# Mutating a nanobody against an acylphosphatase

Target, an acylphosphatase from Methanomicrobiales: MAIKRSRVIAEGRVQGVGYRMFVRDLAAMYHLNGWVKNCTDGTVEVVIEGEEESVNEMIEAMYARDSYVIRVDRLITKKETPIGDTGFEIRR

Starting binder, a nanobody (VHH): EVQLVESGGGLVQAGGSLRLSCAASGFTANNQPAGWYRQAPGKQRVVVASIGPRGKTNYANSVKGRFTISRDNAKNTVYLQMNSLKPEDTAVYYCARPRFTAGRYLESWGQGTQVTVSS

Co-folded model of the target and the binder:
């Protein structure tokens, strides 16, 4: 079972609309570790680590396609070397 | 606004089977993430199964090989097939699907469905 770590930058209307809580709850649902934070440029930065196919599922779910308030214009992903993160947190 | 209704629970002897259903109304359900959680008396609510937008499923170790989550987009329904039930599976089972109220993400739970497994 392959372990994958991805850094994901979400662009769009993603701050002030519940997106970090949505991301935290997705990570719990897929049993993924990492963190999420708002960035000063208006983007949201997410790191997720765990089973590779679950990481891929979560990235697809992060588009939040049923929301009319959250608008994800683009997800920019970069693969990183796993570091053994535990838990998932919302960072400041 | 989306309403979620869990059904299919009941009393069953160990080794038996049940199929839980989670029907949703009022939202586009195609390939949305969904999960099943359970809460036993005195314990925290935990994820037992989930399914992602690409169809990847995940299961808690305690239910692997016995439980199967599935989705029927045409019926806007998510199922949990529970086989080889054990007394340790006794809990209220909740469906979780992403829900948005006034466009904001708010996690919410349905009423749940009781599953009781007698030895």

The site is largely helical. The binder's CDR2 loop faces target Met29 and an acidic patch of Glu51, Glu53, Glu57 and Glu60. CDR1 meets target Leu26, Ala61 and Asp66, while CDR3 covers the area around target Phe22. Numbering is sequential along each chain and follows no antibody scheme.

All structures and binding changes here are computed predictions, with nothing measured at the bench. Every mutation is made in the template, meaning the best binder so far.

## CDR1 and CDR2 along the helices

It seems that the Pro33Leu mutant binds about as strongly as the template in the modelled complex. Proline touches target Leu26 and Ala61, whereas leucine meets Met29 and Tyr30. Contacts elsewhere are both gained and lost, perhaps an even trade, and Pro33 stays.

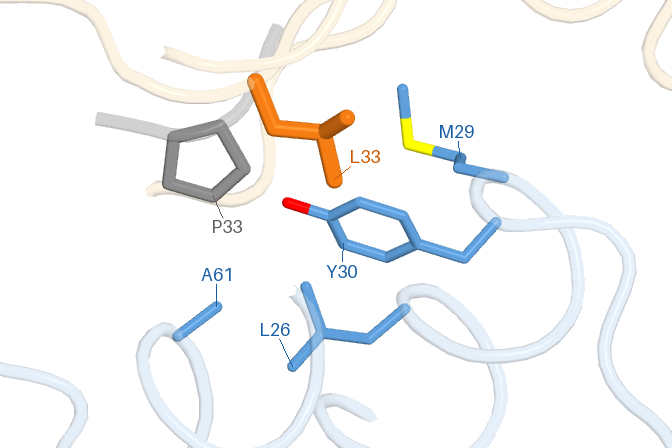
Pro33Leu, with the old side chain gray, the new one orange, and target Leu26, Met29, Tyr30 and Ala61 blue. Dashes in these pictures mark polar contacts in a single prediction; the text counts only contacts that most of the models share.

In simulations of the complex, Lys56Tyr is predicted to bind more favorably than the template. A hydrogen bond replaces lysine's salt bridge to target Glu51, and the tyrosine lies against Glu51, Glu53 and Glu57. The backbones of binder Gly55 and Tyr56 also gain hydrogen bonds to target Glu57. A broad, polar-tipped ring apparently suits this acidic patch better than a flexible positive charge. This mutant becomes the template.

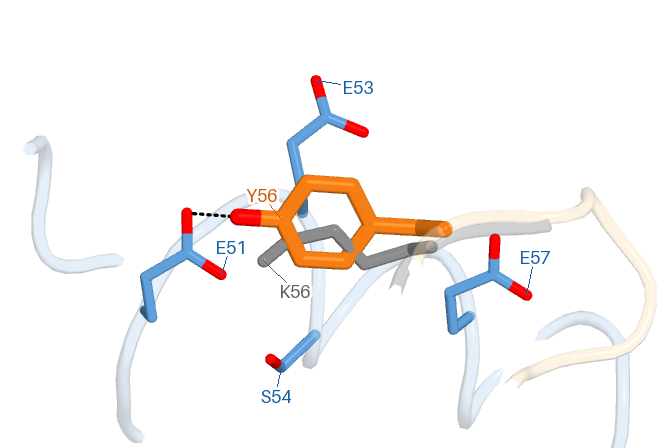
Lys56Tyr beside target Glu51, Glu53, Ser54 and Glu57.

## CDR3 and CDR2 across the site

Following Pro98Leu, the target is predicted to be bound worse than by the template. Proline touches target Phe22, and leucine extends to Asp25, Leu26 and Met29 as well. However, binder Pro53 and Gly55 lose their contacts with target Glu57, suggesting that added bulk here disturbs the seating of CDR2.

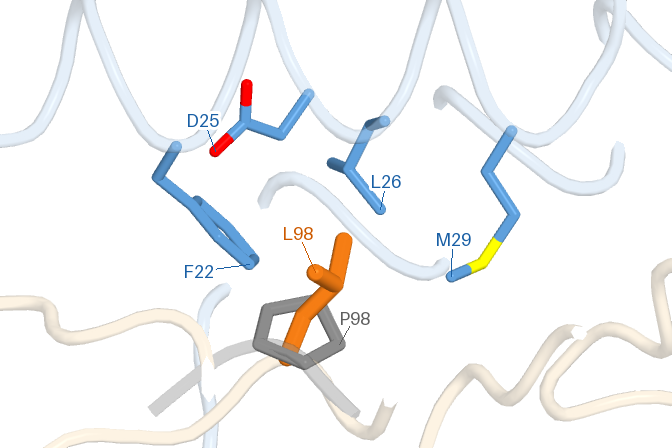
Pro98Leu beside target Phe22, Asp25, Leu26 and Met29.

The Asn58Asp mutant seems, by prediction, to bind far less strongly than the template. Asparagine hydrogen-bonds to target Ser54, but the mutant cannot be placed reliably, so its contacts are unknown. Repulsion between the new negative charge and the acidic patch is a plausible cause.

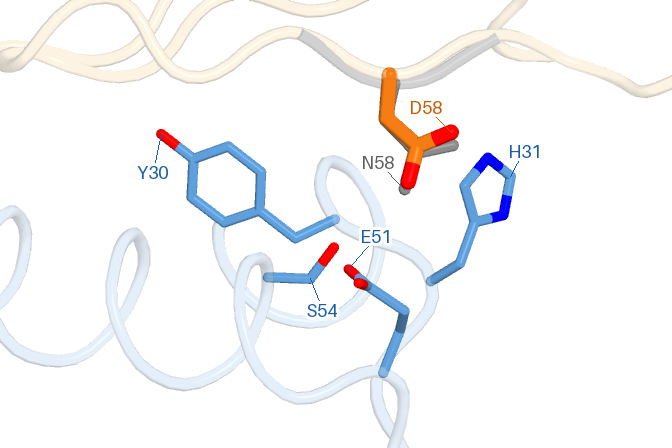
Asn58Asp laid onto the template's pose, with target Tyr30, His31, Glu51 and Ser54.

In the modelled complex, Arg104Ile binds about as favorably as the template. Arginine only grazes target Val17 and isoleucine finds no lasting partner, so neither appears to contribute much. The template is unchanged.

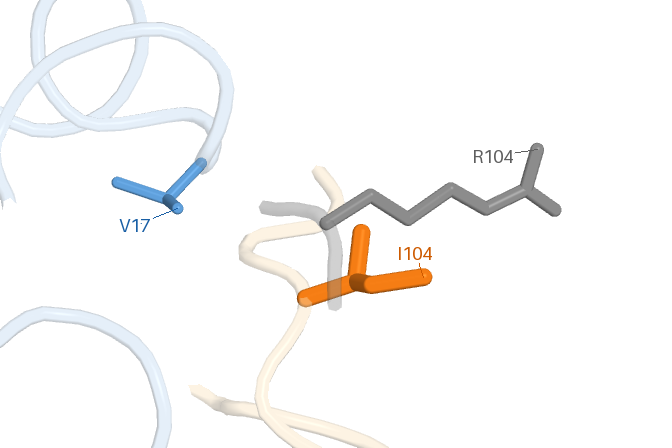
Arg104Ile with target Val17.

Following Pro53Leu, binding is expected to be far worse than with the template. Proline rests against target Glu57, Glu60 and Ala61; leucine keeps Glu60 and bonds to Glu57 through its backbone. Binder Gly55 loses its own bond to that glutamate, so proline's rigidity may help shape the loop.

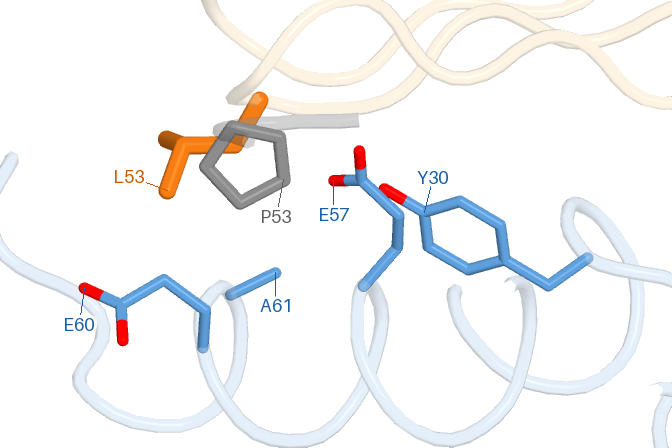
Pro53Leu beside target Tyr30, Glu57, Glu60 and Ala61.

The double mutant Gly52His and Tyr105Leu appears in the prediction to bind far less strongly than the template. Beforehand, Gly52 skims target Tyr30 and Glu57, while Tyr105 lies on target Met21, Phe22 and Asp25 and hydrogen-bonds to the last. The mutant yields no trustworthy arrangement. Crowding by histidine, loss of the tyrosine, or both could be responsible.

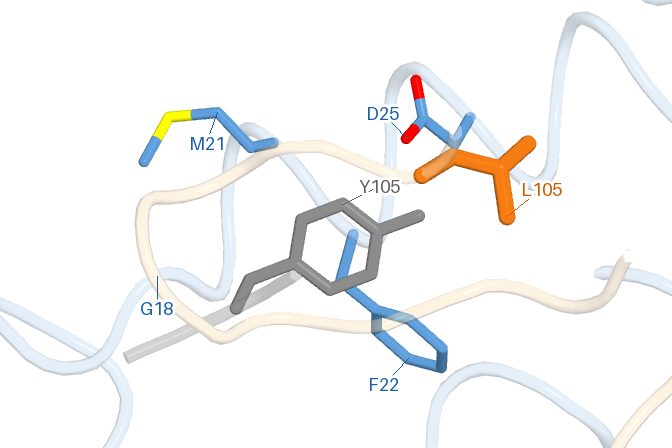
Tyr105Leu laid onto the template's pose, with target Gly18, Met21, Phe22 and Asp25.

In simulations, Pro98Ile is predicted to bind less favorably than the template. Isoleucine keeps target Phe22 and adds Leu26 and Met29, but binder Pro53 again parts from target Glu57. As with leucine, extra hydrophobic contact seems to come at the expense of fit elsewhere. Pro98 stays.

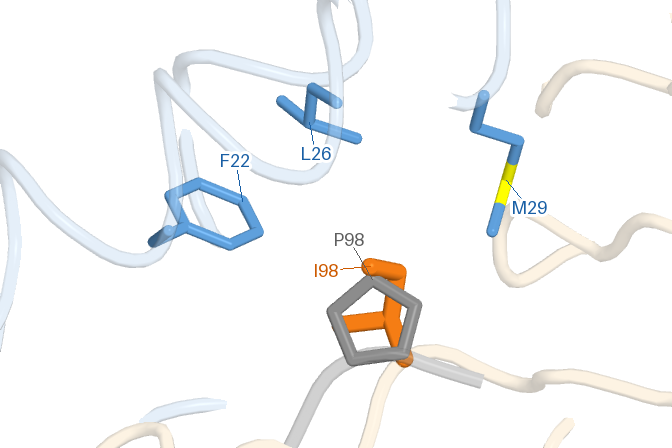
Pro98Ile beside target Phe22, Leu26 and Met29.

## The outer loops and the acidic patch

It seems from the prediction that Phe27Val binds about as strongly as the template. Phenylalanine touches target Tyr68, while valine makes no persistent contact, so that interaction looks dispensable. The mutation is not kept.

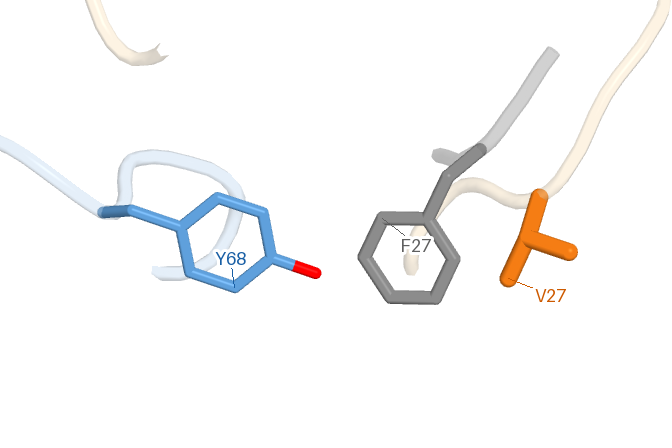
Phe27Val with target Tyr68.

Following Gly52Ser and Arg104Gly together, the target is predicted to be bound far better than by the template. Serine settles against target Tyr30 and Glu57, which glycine only skimmed, and hydrogen-bonds to Glu57. Binder Gly104 just brushes target Val17, Val69 and Ile70. Binder Asn31 gains contact with target Arg65 and hydrogen bonds to Asp66, as binder Gln32 loses its bond there. Serine may fill a small polar gap, but the credit cannot be divided. Both mutations enter the template.

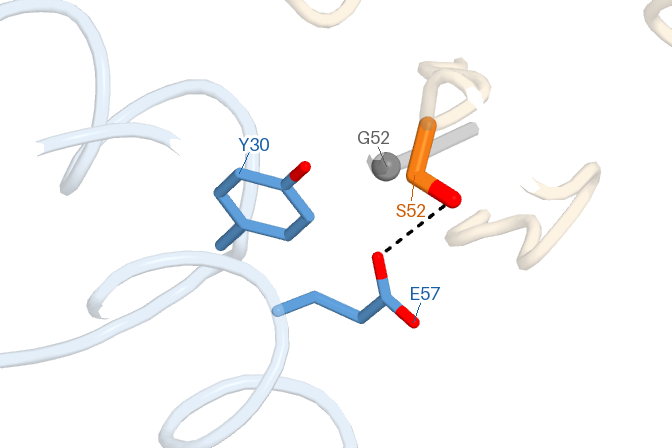
Gly52Ser beside target Tyr30 and Glu57.

In the modelled complex, the mutant combining Tyr56Lys and Gly104Ala binds far less favorably than the template. Lysine restores the salt bridge to target Glu51 but gives up tyrosine's hydrogen bond to Ser54 and contact with Glu57. Alanine touches target Val17, and binder Arg54 loses its salt bridge to target Glu57. This agrees with the earlier preference for tyrosine, although alanine may share the blame.

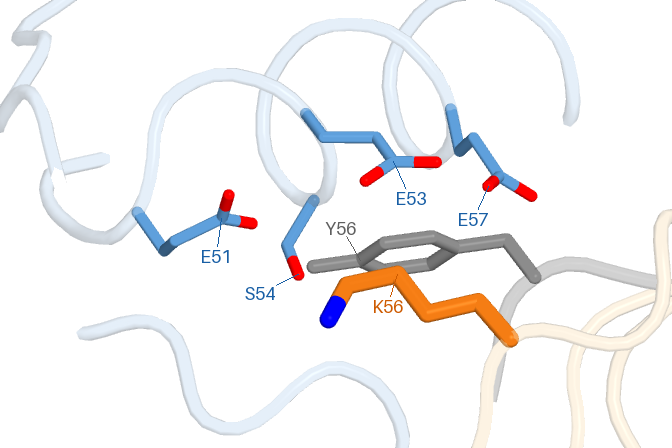
Tyr56Lys beside target Glu51, Glu53, Ser54 and Glu57.

## Around target Asp66 and Phe22

Asn30Arg seems to leave predicted binding about as strong as the template's. A glancing contact with target Asp66 becomes a hydrogen bond from the binder's backbone, with no salt bridge from the new charge. Asn30 stays.

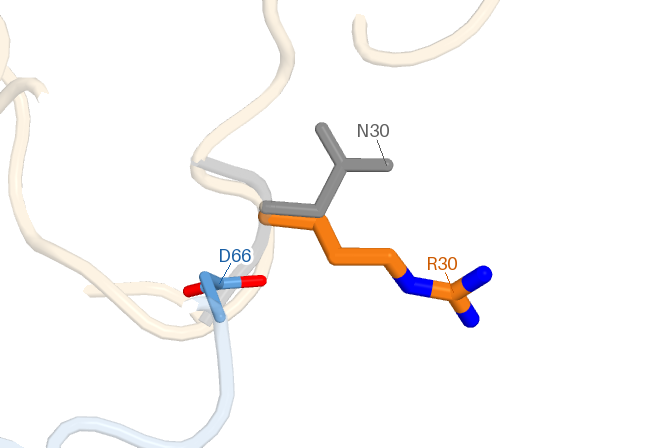
Asn30Arg with target Asp66.

Following Phe100Ser, the target is expected to be bound far worse than by the template. The phenyl ring spans target Phe22, Ala64, Asp66, Ser67 and Ile70, whereas serine reaches only Phe22. Binder Tyr105 also loses contacts, suggesting that the ring both fills the space between helix and loop and steadies CDR3.

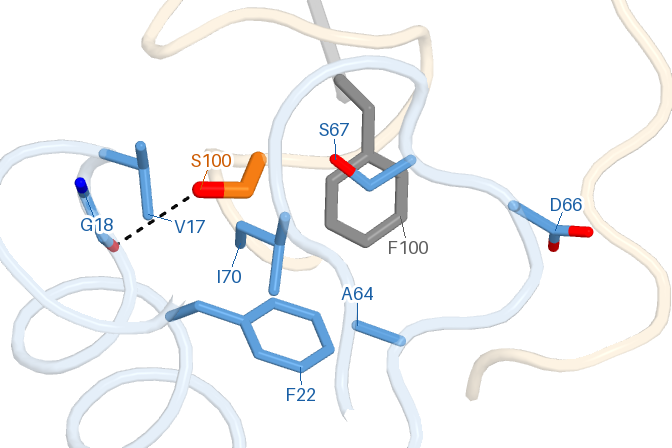
Phe100Ser with target Phe22, Ala64, Asp66, Ser67 and Ile70.

In simulations, Tyr105Val is predicted to bind far less favorably than the template. Tyrosine covers target Gly18, Met21, Phe22 and Asp25, hydrogen-bonds to Asp25, and pairs backbone to backbone with Val17. Valine retains only Phe22, presumably lacking the reach and the hydroxyl that this surface rewards.

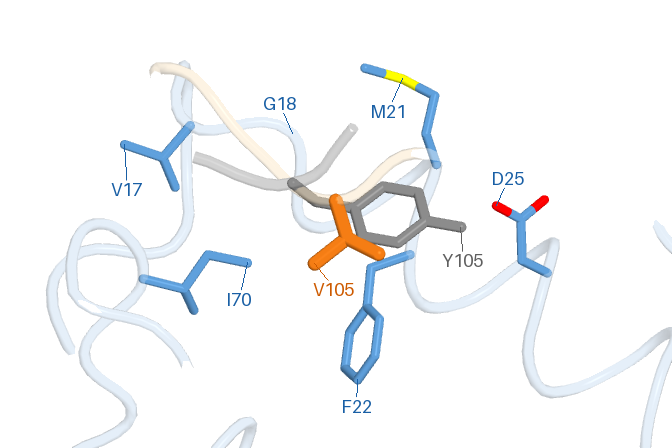
Tyr105Val with target Val17, Gly18, Met21, Phe22 and Asp25.

## CDR2 and CDR1 on the helical face

It appears from the prediction that Ser52Thr binds far less strongly than the template. Threonine keeps the contact with target Tyr30 and the hydrogen bond to Glu57, but no longer nestles against that glutamate. Binder Tyr56 loses its hydrogen bonds to target Glu51 and Ser54. The space may be too tight for even an extra methyl group.

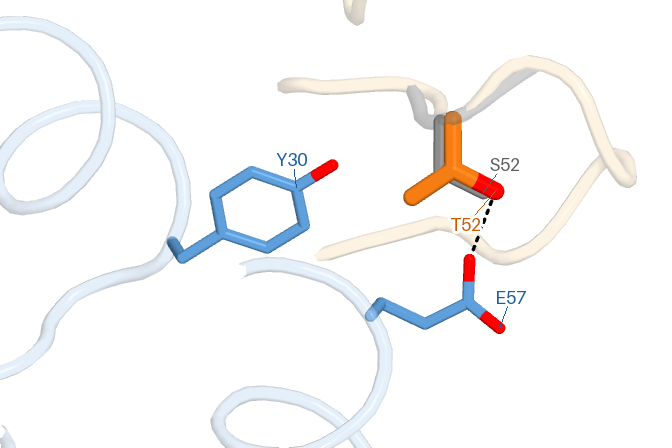
Ser52Thr beside target Tyr30 and Glu57.

Following Gln32Trp, predicted binding is far worse than the template's. Glutamine touches target Phe22 and hydrogen-bonds to the backbone of Ala61. Tryptophan keeps Phe22 and trades that bond for contacts with Ala64 and Asp66, including a hydrogen bond to Asp66. Binder Asn31 loses contacts with target Arg65 and Asp66, so the large ring probably displaces its neighbor.

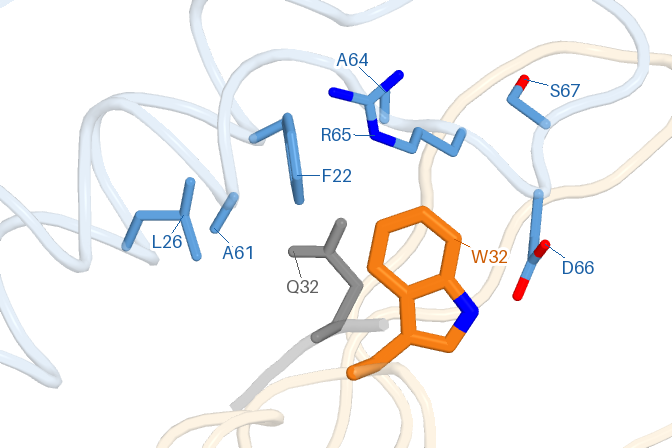
Gln32Trp with target Phe22, Ala61, Ala64, Arg65 and Asp66.

In simulations of the complex, Pro33Ile is predicted to bind less favorably than the template. Proline by now touches target Leu26, Met29 and Tyr30. Isoleucine loses Leu26, and binder Asn31 again loses contacts with target Arg65 and Asp66. Leucine was tolerated earlier, so the cost may reflect branching close to the backbone or the changed template.

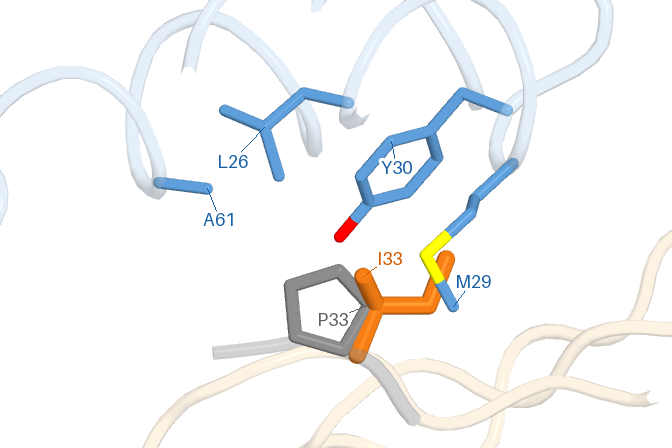
Pro33Ile beside target Leu26, Met29, Tyr30 and Ala61.

The Asn58Pro mutant is expected to bind more strongly than the template. Asparagine touches target Tyr30 and hydrogen-bonds to Ser54; proline gives up that bond and rests against both Tyr30 and His31. Binder Tyr56 also gains contact with target Tyr30. A compact, uncharged ring may suit these aromatic neighbors at the edge of the acidic patch. The mutation is kept.

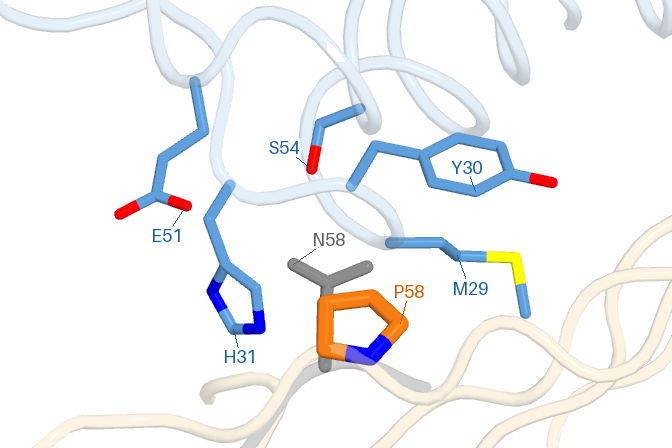
Asn58Pro with target Met29, Tyr30, His31, Glu51 and Ser54.

## The whole interface

The best design carries Gly52Ser, Lys56Tyr, Asn58Pro and Arg104Gly. It is predicted to bind far better than the starting nanobody, with a confidently modelled interface.

Final binder: EVQLVESGGGLVQAGGSLRLSCAASGFTANNQPAGWYRQAPGKQRVVVASISPRGYTPYANSVKGRFTISRDNAKNTVYLQMNSLKPEDTAVYYCARPRFTAGGYLESWGQGTQVTVSS

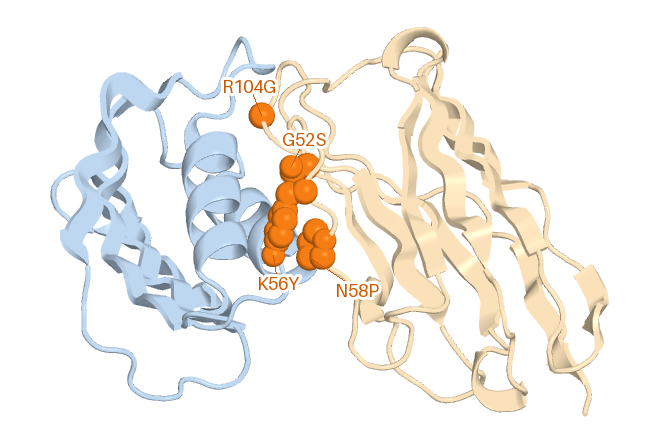
The final complex, with the target pale blue, the binder pale orange, and side chains that differ from the start as orange spheres.

The predictions favor a binder with aromatic anchors: Phe100 between target Phe22 and the Asp66 loop, Tyr105 across target Met21, Phe22 and Asp25, and Tyr56 on the acidic patch. In CDR2 they also favor a small hydrogen-bonding serine at 52, facing target Glu57, and prolines at 53 and 58. Binder Gln32, Pro33 and Pro98 are best left in place. Gly104 is compatible with this arrangement, though its own contribution is unresolved, and the single changes at binder positions 27, 30 and 104 matter little.

The predictions disfavor shrinking the CDR3 aromatics, placing aspartate at 58, and choosing lysine over tyrosine at 56 for its charge. They also disfavor the bulkier side chains tried at 32, 52, 53 and 98. On this surface, a larger residue can gain contacts of its own while costing other binder residues theirs, so the fit of the whole interface is the better guide.